Mutations in a minibinder designed against a Parvularculaceae oligoketide cyclase

Target, an oligoketide cyclase from Parvularculaceae: MGHHQERTFVPFTPTQMFDLVAAVEDYPRFIPWIEALRVKERKAEHLVADMIVKYTIFRESFRSRVALDRPNMAIDVDYIRGPLKSLSNHWRFEKEPNGCTIDFCIDFEFKNPLLQTVANQLIDKAFRRLSSAFTDEAHRRYQPIAATASKTA

Starting minibinder: DDRFFEELAEEEGKDDILVRLYDKMKKNGNGEVTDEDFDEVFDKHGVPKEEHEYFRKLFRAILDFILND

Predicted structure:
């Protein structure tokens, strides 16, 4: 069973970061290993998307249901199909005086035990890169809150 | 970045599959892991022969992911 949890401060509002993460169709533009993403179903409170992850010759398709809970500033991702046995992913966007704390949690299981072992070793590195991609994109889209906010955090 | 593999070797030891593959890469001196190197390491880890081609492709991508930004 693989697990990663990360709390990251960003100098942007919870709503801004919620909107950024919820805009899944933009992911291929700023997350290099996401080749394509197609929304199969879109409702006010959820979407279903197919995502093609590609890195060099590695290429796999993932289908997920993304629950969008704007009143609670929460996004929850459930796995439908792909190379995994299971996946669950939770985003929380917590209000701070000068920004937002993003609480990210992911749990996953590969069908193959060798892949699970390797993934457990890589997961922190992979998700730190993902977090950096979102933070960098936020700085491109939005103005940081107040001069006291660090744009490198 | 070699720091990832150094930390991994300290945490998991020399018998870890990624540490072994990285050691093969360093020994070869050209940034490559050969198909023969992969197969040797996979045999030590009990990977069935019919799965070797899939895992060679996958681990090449994983090594590239770790080493390149």
């Amino acid at each position: 069973m693989g697990h990663h949890q990360e709390r990251t401060f960003v100098p942007f509002t919870p709503t801004q970061m919620f909107d950024l993460v919820a805009a899944v169709e933009d992911y291929p533009r700023f997350i290099p290993w996401i080749e394509a993403l197609r929304v199969k179903e879109r409702k006010a409170e959820h979407l279903v998307a197919d995502m093609i992850v590609k890195y060099t010759i590695f290429r796999e398709s993932f289908r997920s249901r993304v629950a969008l809970d704007r009143p609670n500033m929460a996004i929850d991702v459930d796995y439908i199909r792909g190379p995994l046995k299971s996946l669950s992913n939770h985003w929380r966007f917590e209000k701070e005086p000068n920004g937002c704390t993003i609480d990210f949690c992911i749990d996953f299981e590969f069908k193959n035990p060798l892949l699970q072992t390797v993934a457990n070793q890589l997961i922190d590195k992979a998700f730190r890169r993902l977090s950096s991609a979102f933070t960098d994109e936020a700085h491109r889209r939005y103005q940081p809150i107040a001069a006291t906010a660090s744009k490198t955090a | 970045d070699d720091r990832f593999f150094e930390e991994l070797a300290e945490e998991e030891g020399k018998d870890d599959i990624l540490v072994r593959l990285y050691d093969k890469m360093k020994k070869n001196g050209n940034g490559e892991v050969t198909d023969e190197d992969f197969d040797e390491v996979f045999d030590k880890h009990g990977v069935p022969k019919e799965e070797h081609e899939y895992f060679r492709k996958l681990f090449r991508a994983i090594l590239d992911f770790i080493l390149n930004d």

All structures and binding outcomes described here were predicted by computer, and none was measured.

The first mutant, A61D, was a poorer predicted binder than the starting design. A61, in the binder's fourth helix, had rested against the target's F58, and with aspartate there the complex could not be modelled reliably. A charge beside an aromatic ring probably lost water without gaining a partner.

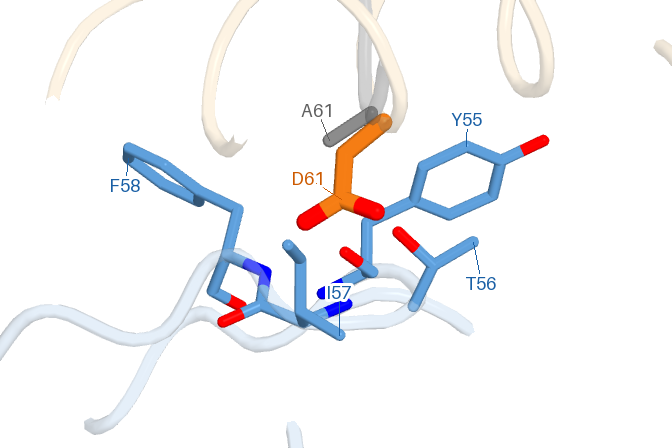
A61D, laid onto the earlier pose beside target Y55, T56, I57 and F58, with the old side chain gray, the new one orange and target residues blue. Throughout, dashed lines are the polar contacts of just the one model drawn; the text counts only contacts that most of the models share.

D1S/F65H was expected to help. Binder position 1 had no lasting target contact as either residue. F65, in the fourth helix, had lain against the target's Y55, A126 and R129, with a backbone hydrogen bond to R129, whereas histidine met L122 and K125. The binder shifted, bringing its Y54 and L58 against target I57 and its L18 from target V118 to Q121, while its F4 and L8 lost their contacts. Neither mutation could be credited alone. This mutant became the current lead.

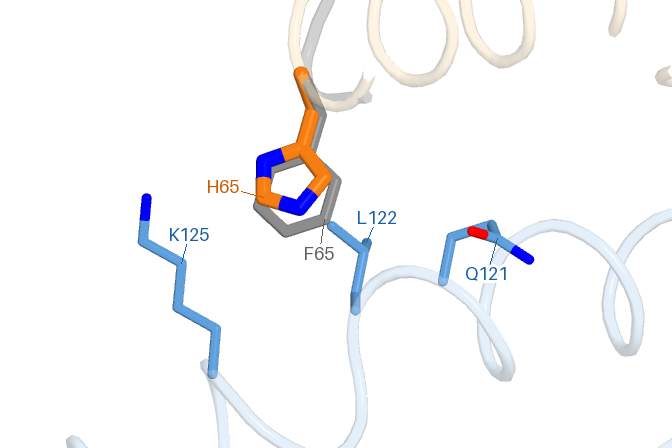
F65H near target Q121, L122 and K125, with the old binder laid onto the new pose.

F55L/I62L was a much poorer predicted binder than the current lead. In the binder's fourth helix, F55 had covered the target's L114 and L115, and I62 had touched its Y55, V118, Q121 and L122. The mutant had no dependable placement. Both replacements were hydrophobic, which suggested that shape mattered at one or both sites.

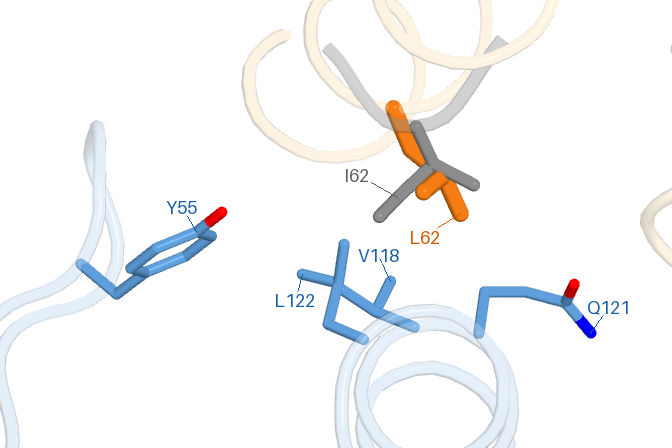
I62L with target Y55, V118, Q121 and L122.

K57I/D64E was expected to be a far stronger binder. At binder position 57, lysine and isoleucine both lay against the target's own I57, in a loop. Position 64, further along the fourth helix, had no persistent contact as either acid. Isoleucine plausibly offered a better nonpolar match, and glutamate generally favors helices more than aspartate does, but their effects were not separated. Both were carried forward in the new lead.

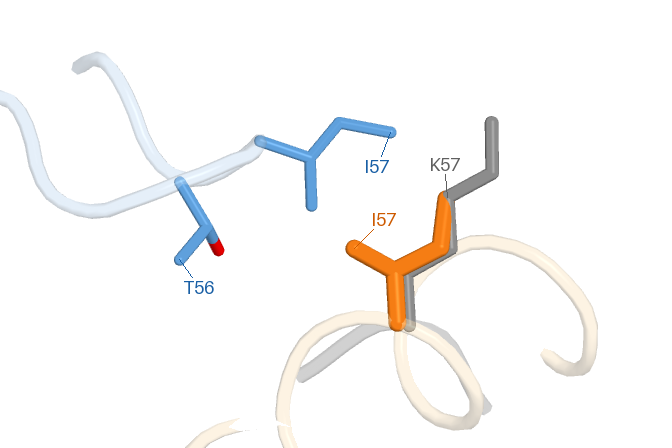
K57I beside target T56 and I57.

Y54F/F55M was expected to hurt greatly. The binder's Y54 had leaned on target I57 and F58, and its F55 on L114 and L115; the mutant's position was uncertain. Losing the tyrosine hydroxyl, exchanging a rigid ring for flexible methionine, or both could have been responsible.

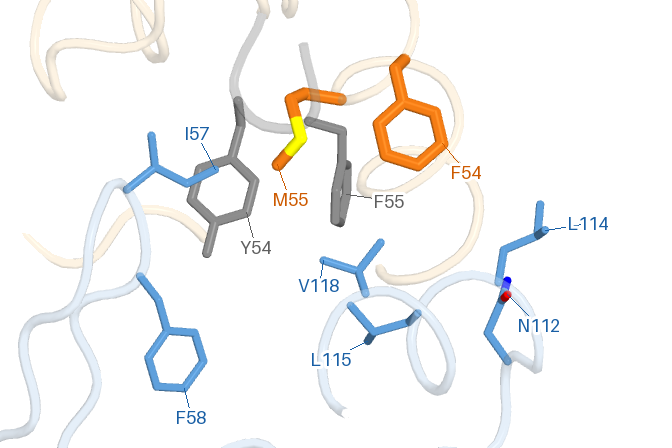
Y54F/F55M amid target I57, F58, N112, L114, L115 and V118.

Y54I/I57H also gave a much poorer predicted binder, with no reliable bound arrangement. Both binder residues had touched the target's I57, and Y54 had reached F58 too. Removing a broad ring while adding a polar one may have spoiled the fit around this hydrophobic patch.

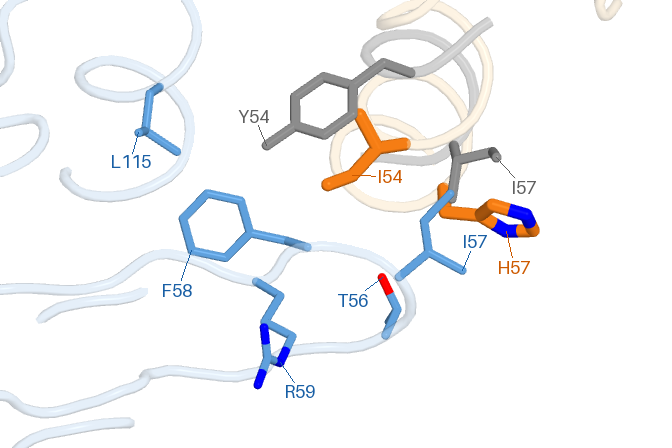
Y54I/I57H near target T56, I57, F58, R59 and L115.

With F59S/H65W, predicted binding was far weaker. F59, in the binder's fourth helix, had contacted target L114, T117 and V118. Its H65 had lain against L122 and K125 and hydrogen-bonded to the backbone of Q121. The mutant could not be placed with confidence. Serine probably left a hydrophobic surface uncovered, and tryptophan may have been too bulky.

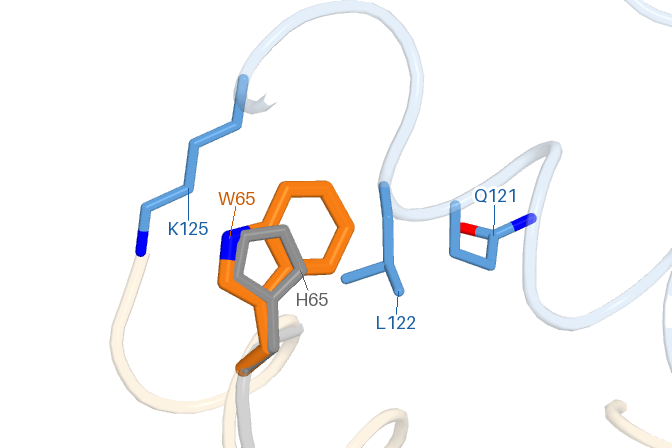
H65W laid onto the earlier pose, with target Q121, L122 and K125.

I17L/V47I was expected to hurt badly. The binder's I17, in the second helix, and V47, in a loop, had both touched target L114. Leucine at 17 only grazed it, while isoleucine at 47 kept the contact and binder L58 gained one with target V118. A looser fit around L114 may have contributed, but these small changes did not explain so large a loss.

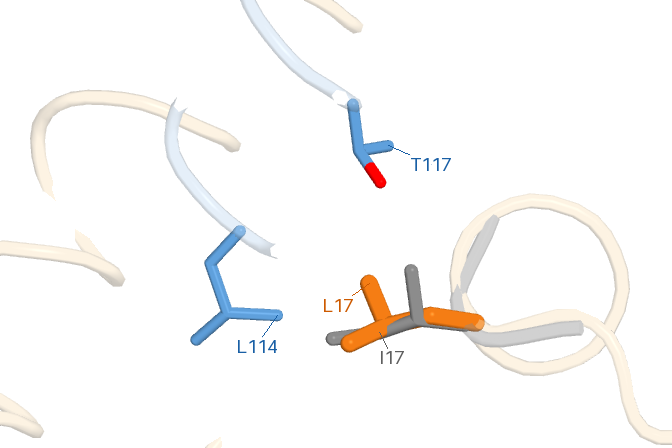
I17L next to target L114 and T117.

The single mutation I57F produced a far poorer predicted binder. The binder's isoleucine had sat against target I57, and with phenylalanine no trustworthy complex emerged. Hydrophobicity alone thus appeared insufficient here, and the larger, flat ring probably fitted the target loop badly.

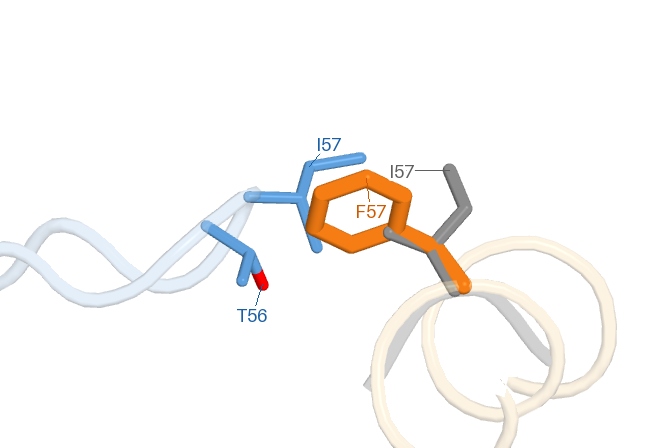
I57F laid onto the earlier pose beside target T56 and I57.

L18K/I66M was expected to be a much weaker binder. L18, in the binder's second helix, had met target T117 and Q121, and I66, at the end of the fourth, had also met Q121. The mutant's placement was unresolved. Although those partners were polar, a lysine charge or a more flexible methionine may have disturbed the close packing against them.

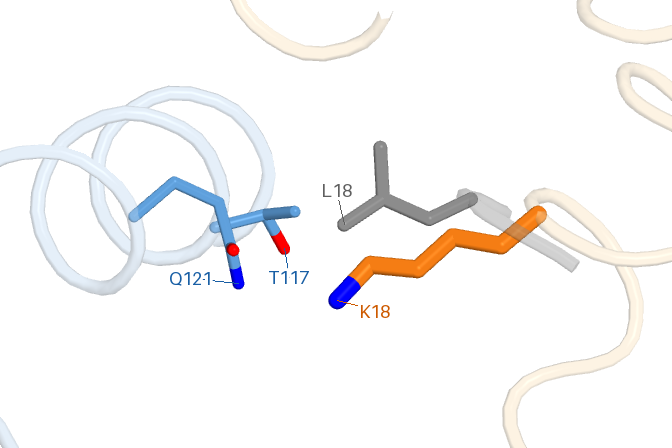
L18K laid onto the earlier pose near target T117 and Q121.

F42V, on its own, was expected to hurt severely. F42 had reached target L114 from the binder's third helix, and the valine mutant had no well-defined position on the target. The shorter side chain probably could not span that distance, and it may also have supported the binder's fold less well.

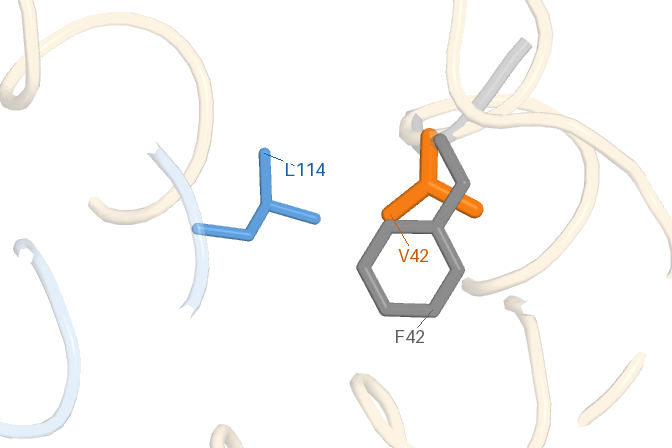
F42V laid onto the earlier pose, with target L114.

Y54M/H65D was a far poorer predicted binder. Methionine at binder position 54 kept the contact with target I57 but lost F58. Aspartate at 65 formed a salt bridge with target K125, giving up histidine's packing and its hydrogen bond to the Q121 backbone. Binder L58 also gained a contact with target V118. An exposed ion pair, competing with water, apparently could not offset what the two rings had provided.

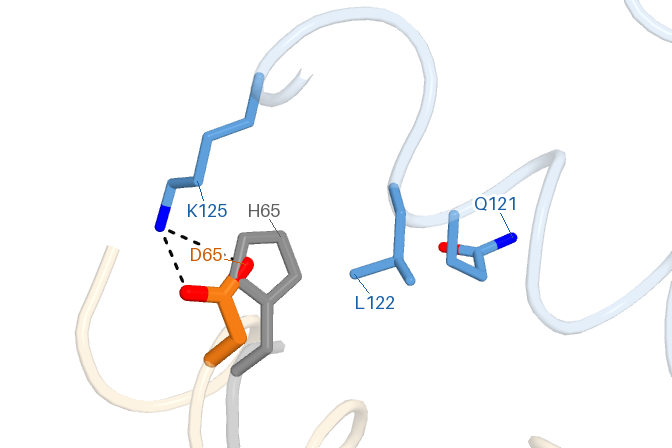
H65D with target Q121, L122 and K125.

For F55V/I62V, much weaker binding was predicted, and the model offered no dependable complex. The binder's F55 had covered target L114 and L115, and its I62 had met V118, Q121 and L122. Shortening both probably left too little side chain to fill the space along the target helix.

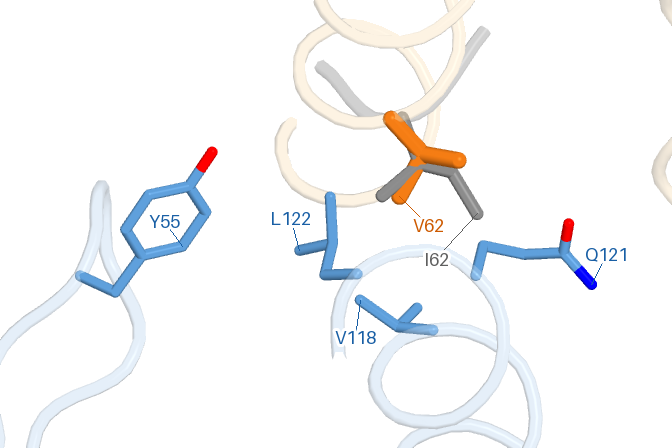
I62V among target Y55, V118, Q121 and L122.

I57K/F59A was expected to hurt greatly, and its bound position was uncertain. It returned a charged residue to the site facing target I57 and removed the ring that had met target L114, T117 and V118. Earlier designs had bound in the model with lysine at 57, so the loss of F59 was a plausible contributor.

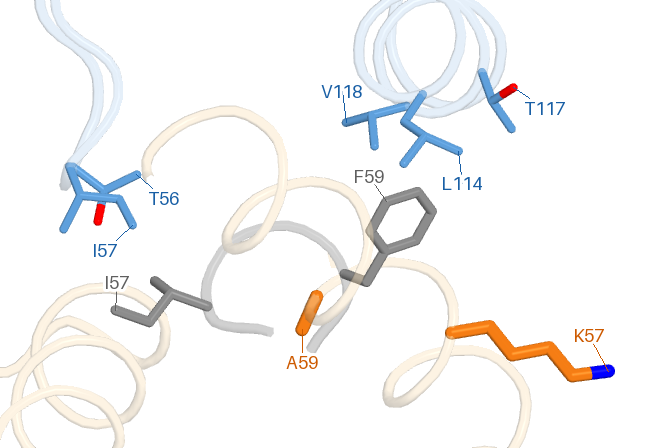
I57K/F59A near target T56, I57, L114, T117 and V118.

I57L/I62V was a poorer predicted binder, by a more moderate margin. The binder's leucine still touched target I57, and its valine still touched V118, Q121 and L122, so the contacts did not explain the decline. Because valine at 62 was compatible with a defined complex here, F55V may have caused much of the larger loss in F55V/I62V.

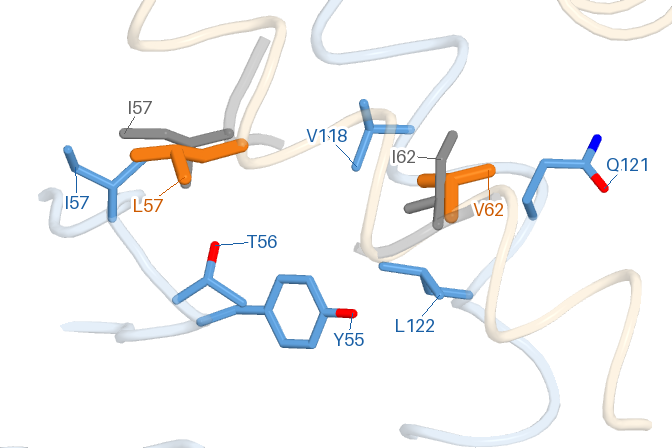
I57L/I62V with target Y55, T56, I57, V118, Q121 and L122.

I17K/I66E was expected to be a far weaker binder. The binder's I17 had contacted target L114 and its I66 had contacted Q121, and the mutant could not be positioned reliably. Both mutations put charges where nonpolar side chains had been, probably making those sites costly to bury.

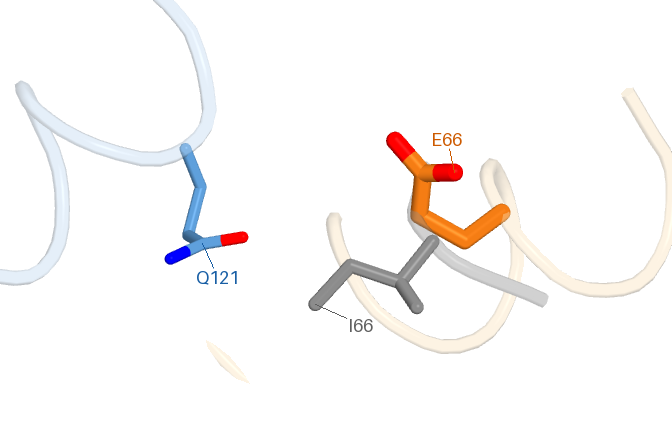
I66E laid onto the earlier pose beside target Q121.

E51T left predicted binding essentially unchanged. E51, early in the binder's fourth helix, had only brushed target N112, and threonine made no lasting contact. This peripheral site seemed to contribute little, and the current lead kept its glutamate.

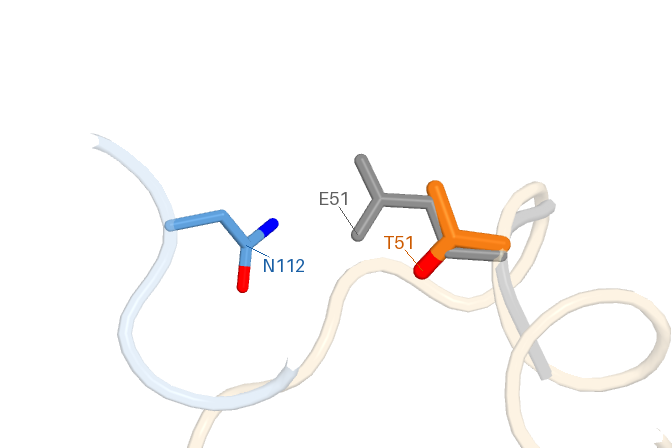
E51T near target N112.

H65F, which restored the starting residue, was expected to help. Histidine had touched target L122 and K125 and hydrogen-bonded to the Q121 backbone. Phenylalanine instead lay against Y55, K125, A126 and R129, with a backbone hydrogen bond to R129. The binder shifted again: its F4 regained target L122, and its L8 and D16 met Q121, the latter through a hydrogen bond. Its L18 left target T117 and Q121, and its V47 left L114. The nonpolar ring probably bridged the target's strand and helix well in this setting. The earlier gain from D1S/F65H might therefore have come from D1S, or depended on the residues then at 57 and 64. This mutant became the current lead.

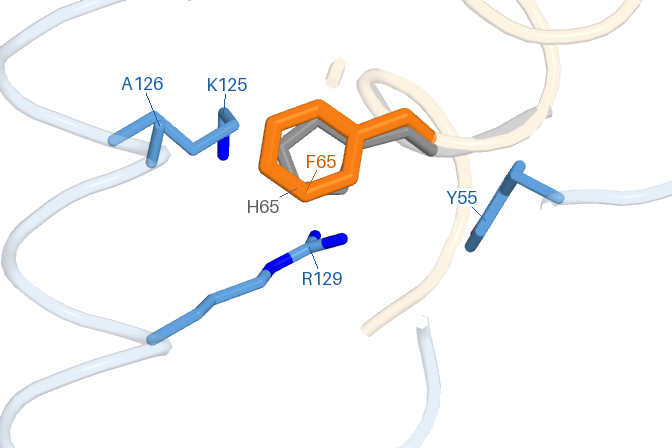
H65F with target Y55, K125, A126 and R129, the old binder laid onto the new pose.

E64Y/F65Y was a much poorer predicted binder. In the shifted lead, the binder's E64 had rested on target Y55 and T56, beside the site filled by F65. With two tyrosines, no reliable complex was obtained. A bulky ring at 64 may have crowded the target, or the added hydroxyl at 65 may have lacked a partner.

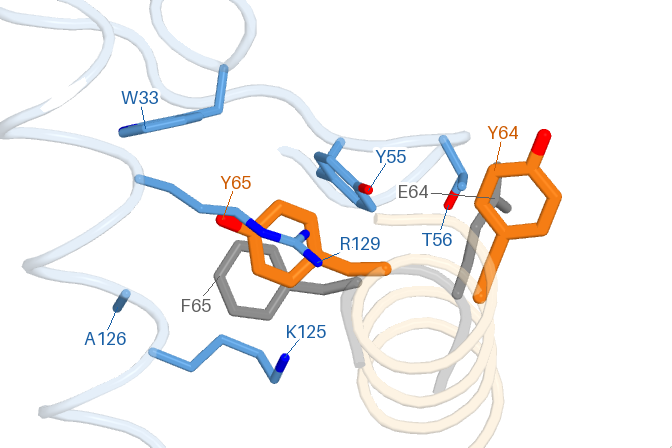
E64Y/F65Y laid onto the earlier pose among target W33, Y55, T56, K125, A126 and R129.

The best design was therefore the H65F mutant, which differed from the start by D1S/K57I/D64E. It was a far better predicted binder than the starting design, and its interface was modelled with confidence.

Final minibinder: SDRFFEELAEEEGKDDILVRLYDKMKKNGNGEVTDEDFDEVFDKHGVPKEEHEYFRILFRAILEFILND

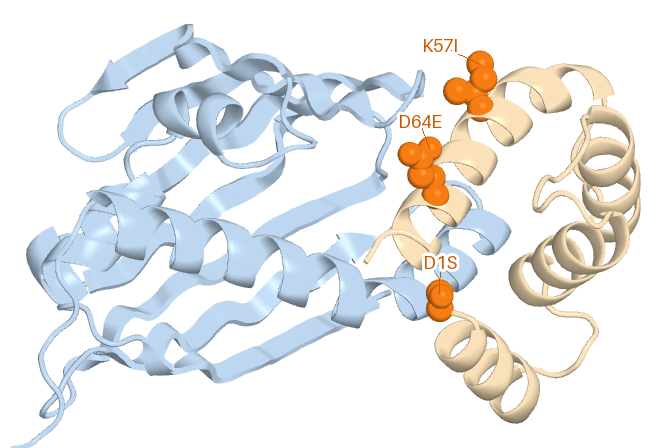
The whole final complex, with the target pale blue, the binder pale orange and side chains that differ from the start as orange spheres.

The predictions favored a binder whose fourth helix laid closely fitting hydrophobic side chains across two parts of the target. Against the helical surface of L114, L115, V118 and L122, they favored phenylalanine at binder positions 55 and 59 and isoleucine at 17, 62 and 66, with leucine at 18 and 58. Against the strand and loop from target Y55 to F58, they favored isoleucine at binder position 57, a small alanine at 61 and tyrosine at 54, which also hydrogen-bonded to target E60 in the final model. Phenylalanine at binder position 65 joined the two parts, and glutamate at 64 lay alongside. Polar contacts from binder D16 to target Q121, and through backbone hydrogen bonds to target R129, completed the interface.

The predictions disfavored a charge at binder position 61, an aromatic ring in place of isoleucine at 57, and valine in place of F42, even though F42 was not among the final contacts. Paired mutations gave less specific warnings against shrinking the other aromatic residues, charging nonpolar contact sites, or trading packing for a salt bridge. Even conservative hydrophobic exchanges were expected to hurt, so the modelled target appeared to select for side-chain shape as well as hydrophobicity.